Biochemist: The target is methylated-DNA--[protein]-cysteine S-methyltransferase: MNFHEKCYDLLKKIPKGKVTSYKEIANALGTKAYRAVGTAMNKNPNPVEVPCHRVVKTDGSLGGYAYGDIKKIALLKEEGIKVKDGKIVNFEAILHHFS

The starting nanobody, numbered sequentially like the target, is: QVQLQESGGGLVMTGGSLRLSCAVSGRTSSLYEMAWFRQAPGKEREFVSGMFLPADFTYSADSVKDRFTISRDKTKNTVYLQMNSLKPEDTAVYYCAASRKILIYLGYDPEEYDYWGQGTQVTVSS

Structure prediction before any mutation:
Amino acid sequence: MNFHEKCYDLLKKIPKGKVTSYKEIANALGTKAYRAVGTAMNKNPNPVEVPCHRVVKTDGSLGGYAYGDIKKIALLKEEGIKVKDGKIVNFEAILHHFS
Amino acid sequence: QVQLQESGGGLVMTGGSLRLSCAVSGRTSSLYEMAWFRQAPGKEREFVSGMFLPADFTYSADSVKDRFTISRDKTKNTVYLQMNSLKPEDTAVYYCAASRKILIYLGYDPEEYDYWGQGTQVTVSS
């Protein structure tokens, strides 16, 4: 599997109602290539099914989304995730770790 | 392919209400965006209301946002436009549109939509 496919396989493990960070993904892949992870998110060929909208920054702030912040927030809210002032509410409680 | 069929148009008095339906058939699971557009005689097709389907996120043109509501029934594969407090300037052919792509912006631009219905006439009389 190429790097992007490895990212997408990890994304599929993130439960509905949880988020992860670019750092968590990079760490699970044994790399510090955070920008490469971000590029993989932006090139996701199966949005929503492969839930790149559940990936946020390490501080719980949303980060980017290929289809804009409005749609990212809408997807997260549909999953029961609260967003306030561009940040995930209760971030530490819903942060998914890949172990 | 996807086919769209509008219904529910007709003649209504100013201040009245109508509910338009858009029956969606074919490969409906591949749609991300749906919207209502309208076209009055001699005018260009204009956006009315839209929905980002994965999140049931809705939005409407400023001119109708307090009067028109887009909704859907997933079990019937049908999208609705509830139109209240109708005015003569709402007279138009109303079109349902759909896209297989997630739109980067909100779906105001008719060129972003791949599938269109035949339209249903709404006439609001004084």

Structural biologist: Every structure and outcome here is computed, and none comes from an assay.

Biochemist: Does the binder's F52Y variant bind less well than the starting design?

Structural biologist: Yes, far less well in the prediction. F52, in CDR2, rests against target K71 and L75, and with tyrosine no reliable pose emerges. The added hydroxyl may lack room or a polar partner. The starting design stays the parent, our best so far.

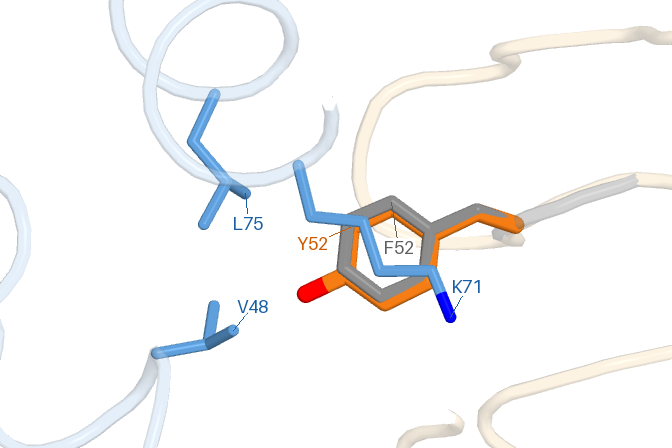
F52Y is overlaid on the parent's pose near target V48, K71 and L75, with the old side chain gray, the new orange and target residues blue. Throughout, dashed lines are the polar contacts of just the one model drawn; the discussion ignores those that don't recur across predictions.

Biochemist: With F52H/A55E, is binding tightened or loosened?

Structural biologist: Greatly loosened, by the look of the model, which cannot place this candidate confidently. Binder A55, also in CDR2, normally touches target A74 and L75. Both mutations add polarity at largely nonpolar contacts, and glutamate might repel target E78, but their effects can't be separated.

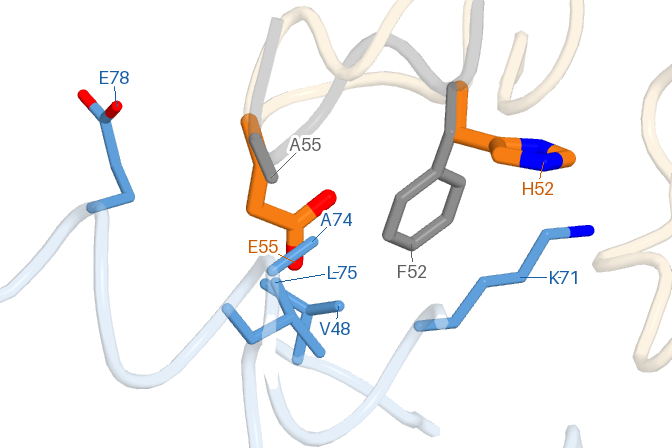
F52H/A55E is laid onto the parent's pose beside target K71, A74, L75 and E78.

Biochemist: Does A55W weaken or strengthen the binder's grip?

Structural biologist: It weakens the predicted grip sharply, leaving no dependable pose. Alanine's methyl sits against the target helix at A74 and L75, where an indole probably cannot fit.

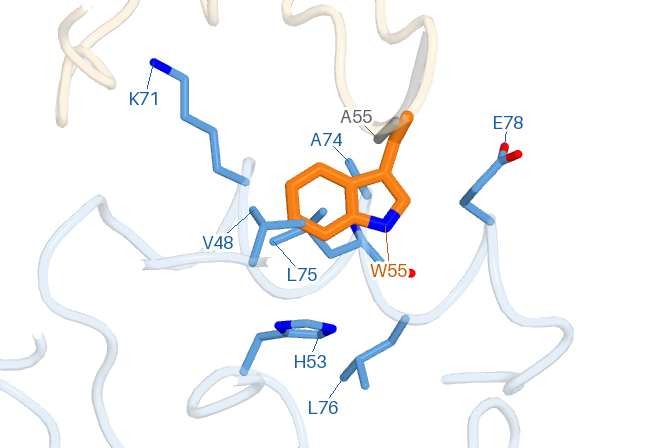
A55W is superimposed on the parent's pose near target A74, L75 and E78.

Biochemist: True or false: Y105P makes it a weaker binder.

Structural biologist: False, it is predicted to become stronger. This CDR3 position gives up a backbone hydrogen bond to target K71, which proline only grazes. Elsewhere, binder Y32 gains packing against target P47, and binder I104 against target Y67. Proline may hold the loop in a helpful shape. This candidate becomes the parent.

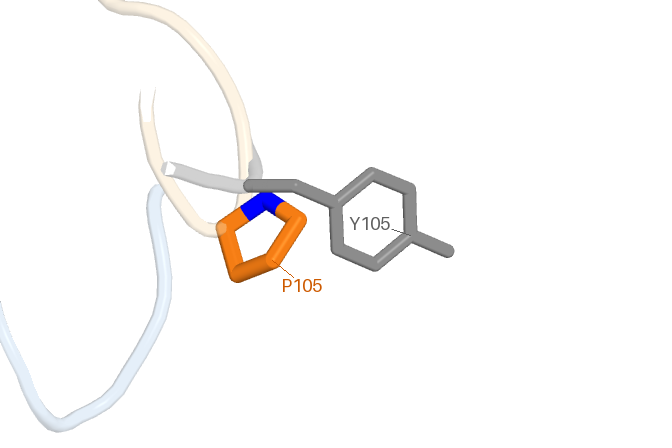
Y105P is shown with no target residue close enough to draw.

Biochemist: What happens to binding when the binder carries F57G?

Structural biologist: Predicted binding deteriorates badly. The CDR2 ring covers target I70 and A74, whereas glycine makes no lasting contact. Losing that hydrophobic cover is the likely cost.

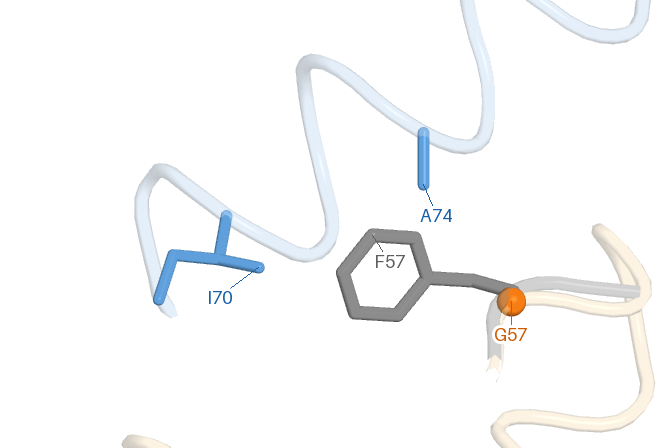
F57G appears beside target I70 and A74.

Biochemist: Does binding rise after F57Y/L106I?

Structural biologist: No, it falls in the model. Tyrosine still covers target I70 and A74, and isoleucine at CDR3 position 106 meets I70 as leucine does. These contacts don't explain the drop.

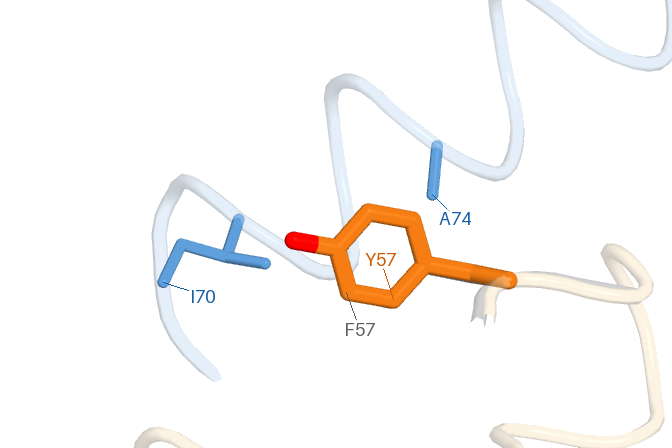
F57Y is shown with target I70 and A74.

Biochemist: Does the Y32W variant bind less well than the parent?

Structural biologist: No, it is predicted to bind better. In CDR1, tyrosine touches target P47 and hydrogen-bonds to its backbone. Tryptophan drops that bond but lies across both P47 and V48, so its broader ring may suit this nonpolar target loop. Y32W joins Y105P in the parent.

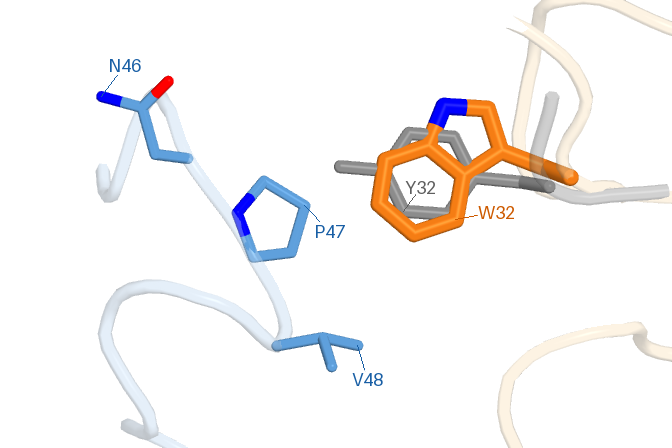
Y32W appears beside target N46, P47 and V48.

Biochemist: With A55G, is binding tightened or loosened?

Structural biologist: Much loosened, going by the prediction. Alanine nestles against target A74, L75 and E78, while glycine instead makes a backbone hydrogen bond to E78. Its neighbors shift too: binder P54 leaves target V48 for L75 and E78, binder F52 gains target A74 as F57 loses it, and binder W32 loses target P47. The methyl seems to keep CDR2 seated.

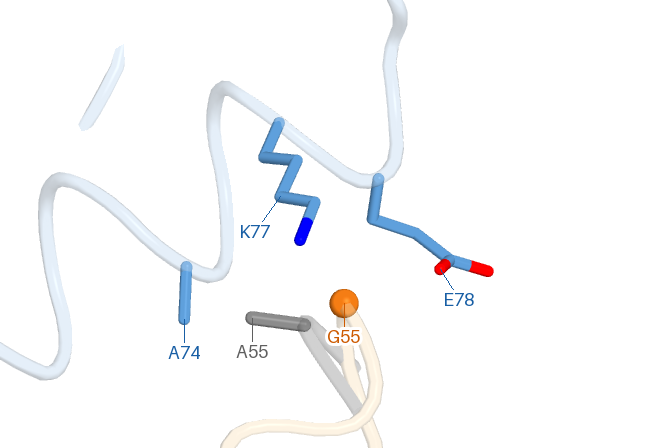
A55G is shown near target A74, K77 and E78, with the parent laid onto the new pose.

Biochemist: Does A55L/L106N weaken or strengthen the grip?

Structural biologist: It weakens the modelled grip severely, and no trustworthy pose remains. Leucine may crowd the target helix where alanine fits, and asparagine removes a hydrophobic partner for target I70. Either could be responsible.

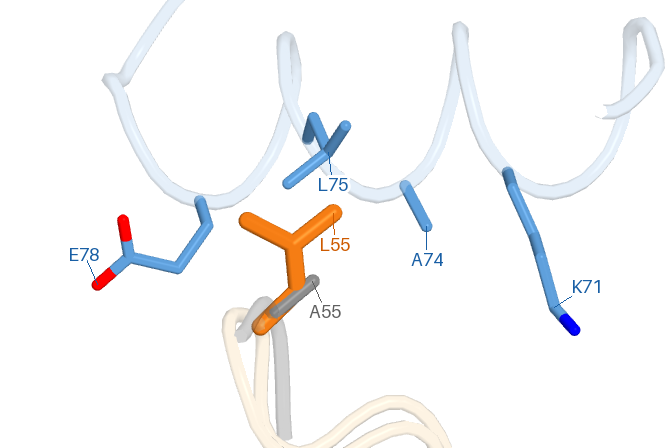
A55L is overlaid on the parent's pose near target K71, A74, L75 and E78.

Biochemist: True or false: K101R makes it a weaker binder.

Structural biologist: True, it is computed to be weaker. Neither side chain at this CDR3 position keeps in touch with the target, and both are positive, so the contacts offer no explanation.

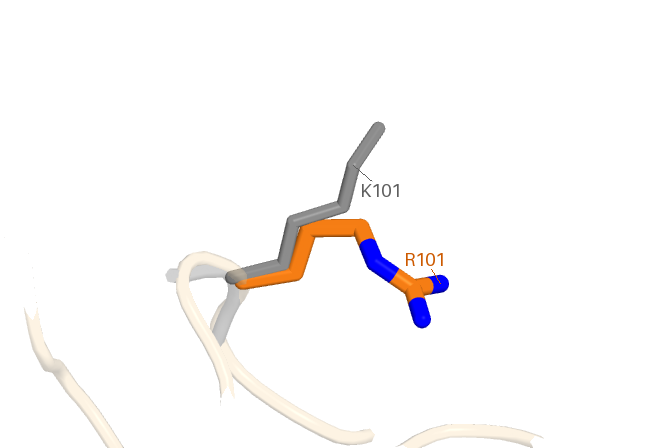
K101R is shown with no target residue within drawing range.

Biochemist: What happens to binding with P54E/F57L?

Structural biologist: It is expected to deteriorate. Glutamate keeps proline's contact with target V48 and adds L75, leucine still meets target I70 and A74, and binder P105 gains a backbone hydrogen bond to target K71. Those gains don't account for a decline. Losing proline's rigidity or the aromatic ring might.

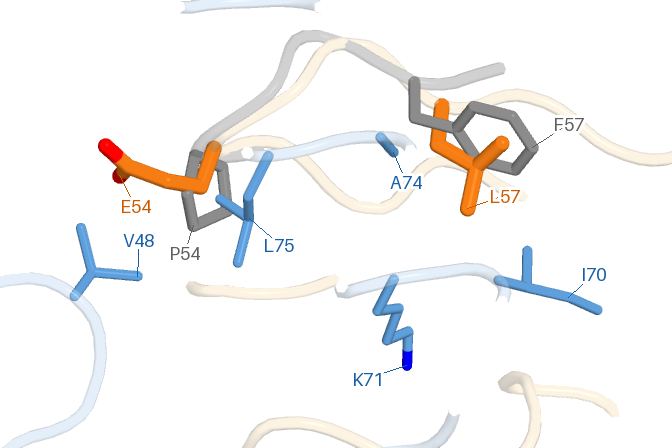
P54E/F57L appears with target V48, I70, A74 and L75.

Biochemist: Does binding rise after L106E?

Structural biologist: No, predicted binding falls steeply. Leucine leans on target I70, but glutamate finds no stable contact. A carboxylate is presumably a poor match for that hydrocarbon side chain.

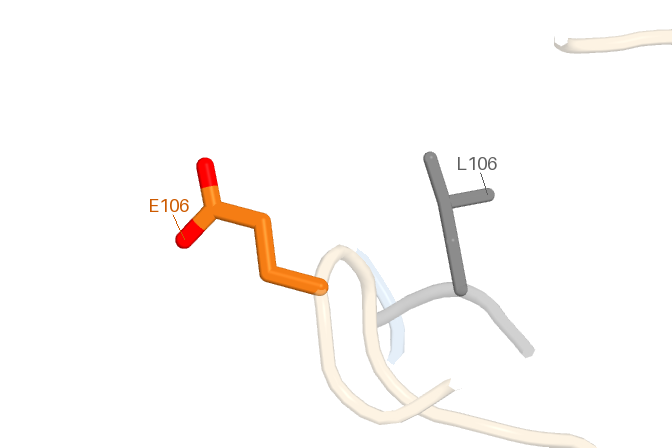
L106E is shown with the parent laid onto the new pose and no target residue near enough to draw.

Biochemist: Does the variant with L106I alone bind less well than the parent?

Structural biologist: Yes, less well in the model. Leucine's packing against target I70 gives way to glancing contact with I70 and K71. Isoleucine is also hydrophobic but branches nearer the backbone, so shape appears to matter.

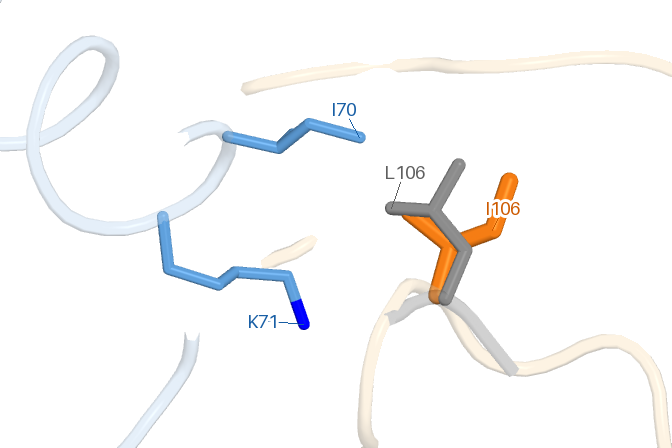
L106I appears beside target I70 and K71.

Biochemist: With L103G/P105E, is binding tightened or loosened?

Structural biologist: Loosened a great deal, the prediction suggests, with no convincing pose. In the parent, the backbone of binder L103 hydrogen-bonds to target K71, which P105 brushes. Adding glycine while removing proline may make CDR3 too flexible, though neither mutation is isolated.

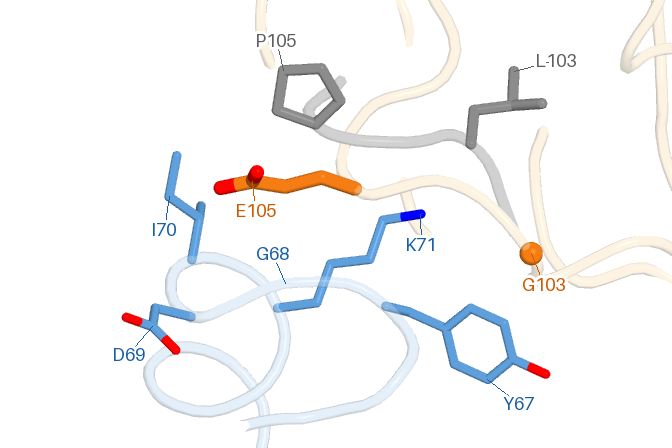
L103G/P105E is shown near target Y67, I70 and K71.

Biochemist: Does E33Q weaken or strengthen the grip?

Structural biologist: It weakens the computed grip greatly. E33, in CDR1, forms a salt bridge with target K71, and with glutamine the binder's placement becomes uncertain. The two side chains are similar in size, which points to the negative charge as the important feature.

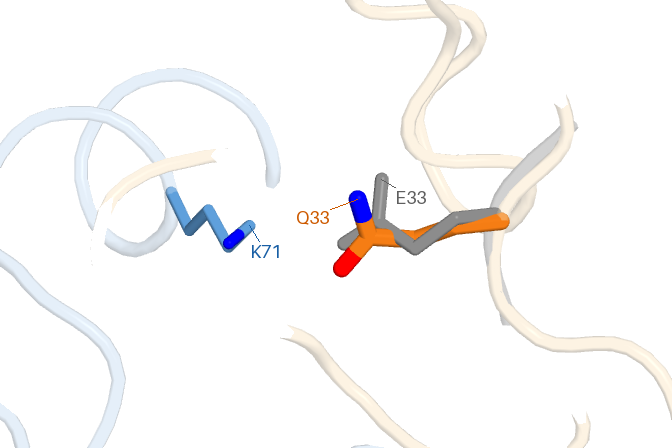
E33Q is shown with target K71.

Biochemist: True or false: F57Y alone makes it a weaker binder.

Structural biologist: False; predicted binding barely shifts, and the parent keeps phenylalanine. Either ring covers target I70 and A74, so the hydroxyl seems tolerated. That suggests L106I lies behind the decline with F57Y/L106I.

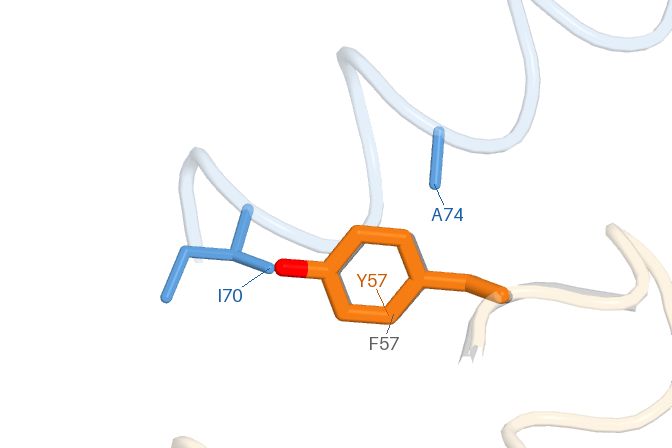
F57Y appears next to target I70 and A74.

Biochemist: What happens to binding when the binder carries I104K/P105N?

Structural biologist: It improves in the prediction. Lysine lies against target Y67 as isoleucine does. Where proline only skims target K71, the backbone of N105 hydrogen-bonds both to K71 and to the backbone of Y67. Binder W32 loses target P47, but the new bonds may outweigh that. Neither mutation can take the credit alone, and both enter the parent.

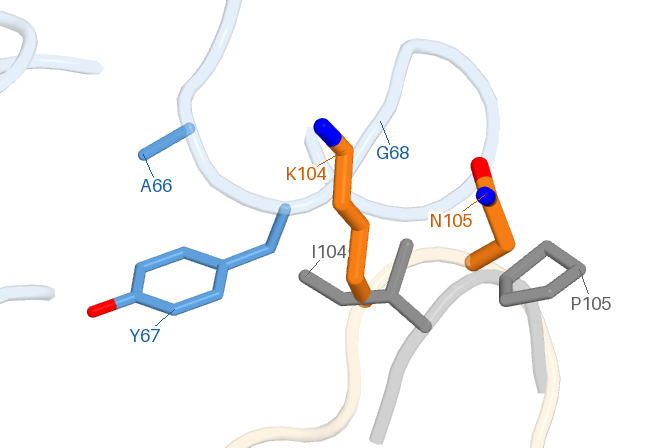
I104K/P105N is shown beside target A66, Y67 and G68.

Biochemist: Does binding rise after F52Y/K104W?

Structural biologist: No, it falls a long way in the model, without a credible pose. The mutations alter the binder's ring at target K71 and L75 and its lysine at target Y67. F52Y alone is already very damaging in the starting design, so this says little about tryptophan at 104.

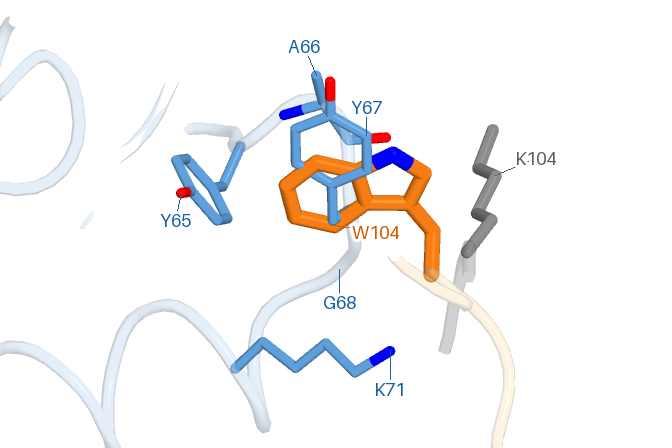
K104W is overlaid on the parent's pose near target A66, Y67 and G68.

Biochemist: Which design comes out best overall?

Structural biologist: The one carrying Y32W/I104K/Y105N relative to the start. It is predicted to bind far better than the starting design, with a confidently modelled interface.

Its sequence is: QVQLQESGGGLVMTGGSLRLSCAVSGRTSSLWEMAWFRQAPGKEREFVSGMFLPADFTYSADSVKDRFTISRDKTKNTVYLQMNSLKPEDTAVYYCAASRKILKNLGYDPEEYDYWGQGTQVTVSS

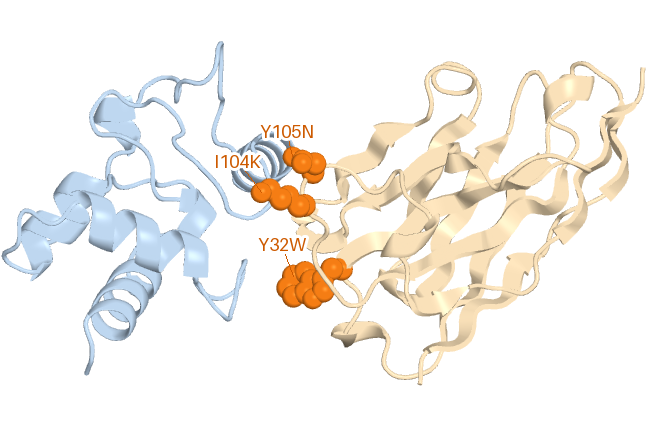
The whole final complex has the target pale blue and the binder pale orange, with the side chains of Y32W/I104K/Y105N as orange spheres.

Biochemist: What does this target want from a binder?

Structural biologist: The predictions favor surrounding target K71 with a negative charge from binder E33, a phenylalanine at 52, and backbone hydrogen bonds from 103 and 105. Along the same target helix, they favor alanine at binder 55 against A74 and L75, phenylalanine or tyrosine at 57 over I70 and A74, and leucine at 106 against I70.

On the target's loops, they favor binder W32 and P54 against V48, binder I102 against P47 and Y67, and the binder pair K104 and N105 beside Y67.

They disfavor adding a hydroxyl at binder 52, enlarging or removing the methyl at 55, neutralizing 33, stripping the ring from 57, and putting glutamate or isoleucine at 106. Even the conservative K101R, with no persistent target contact, lowers predicted binding.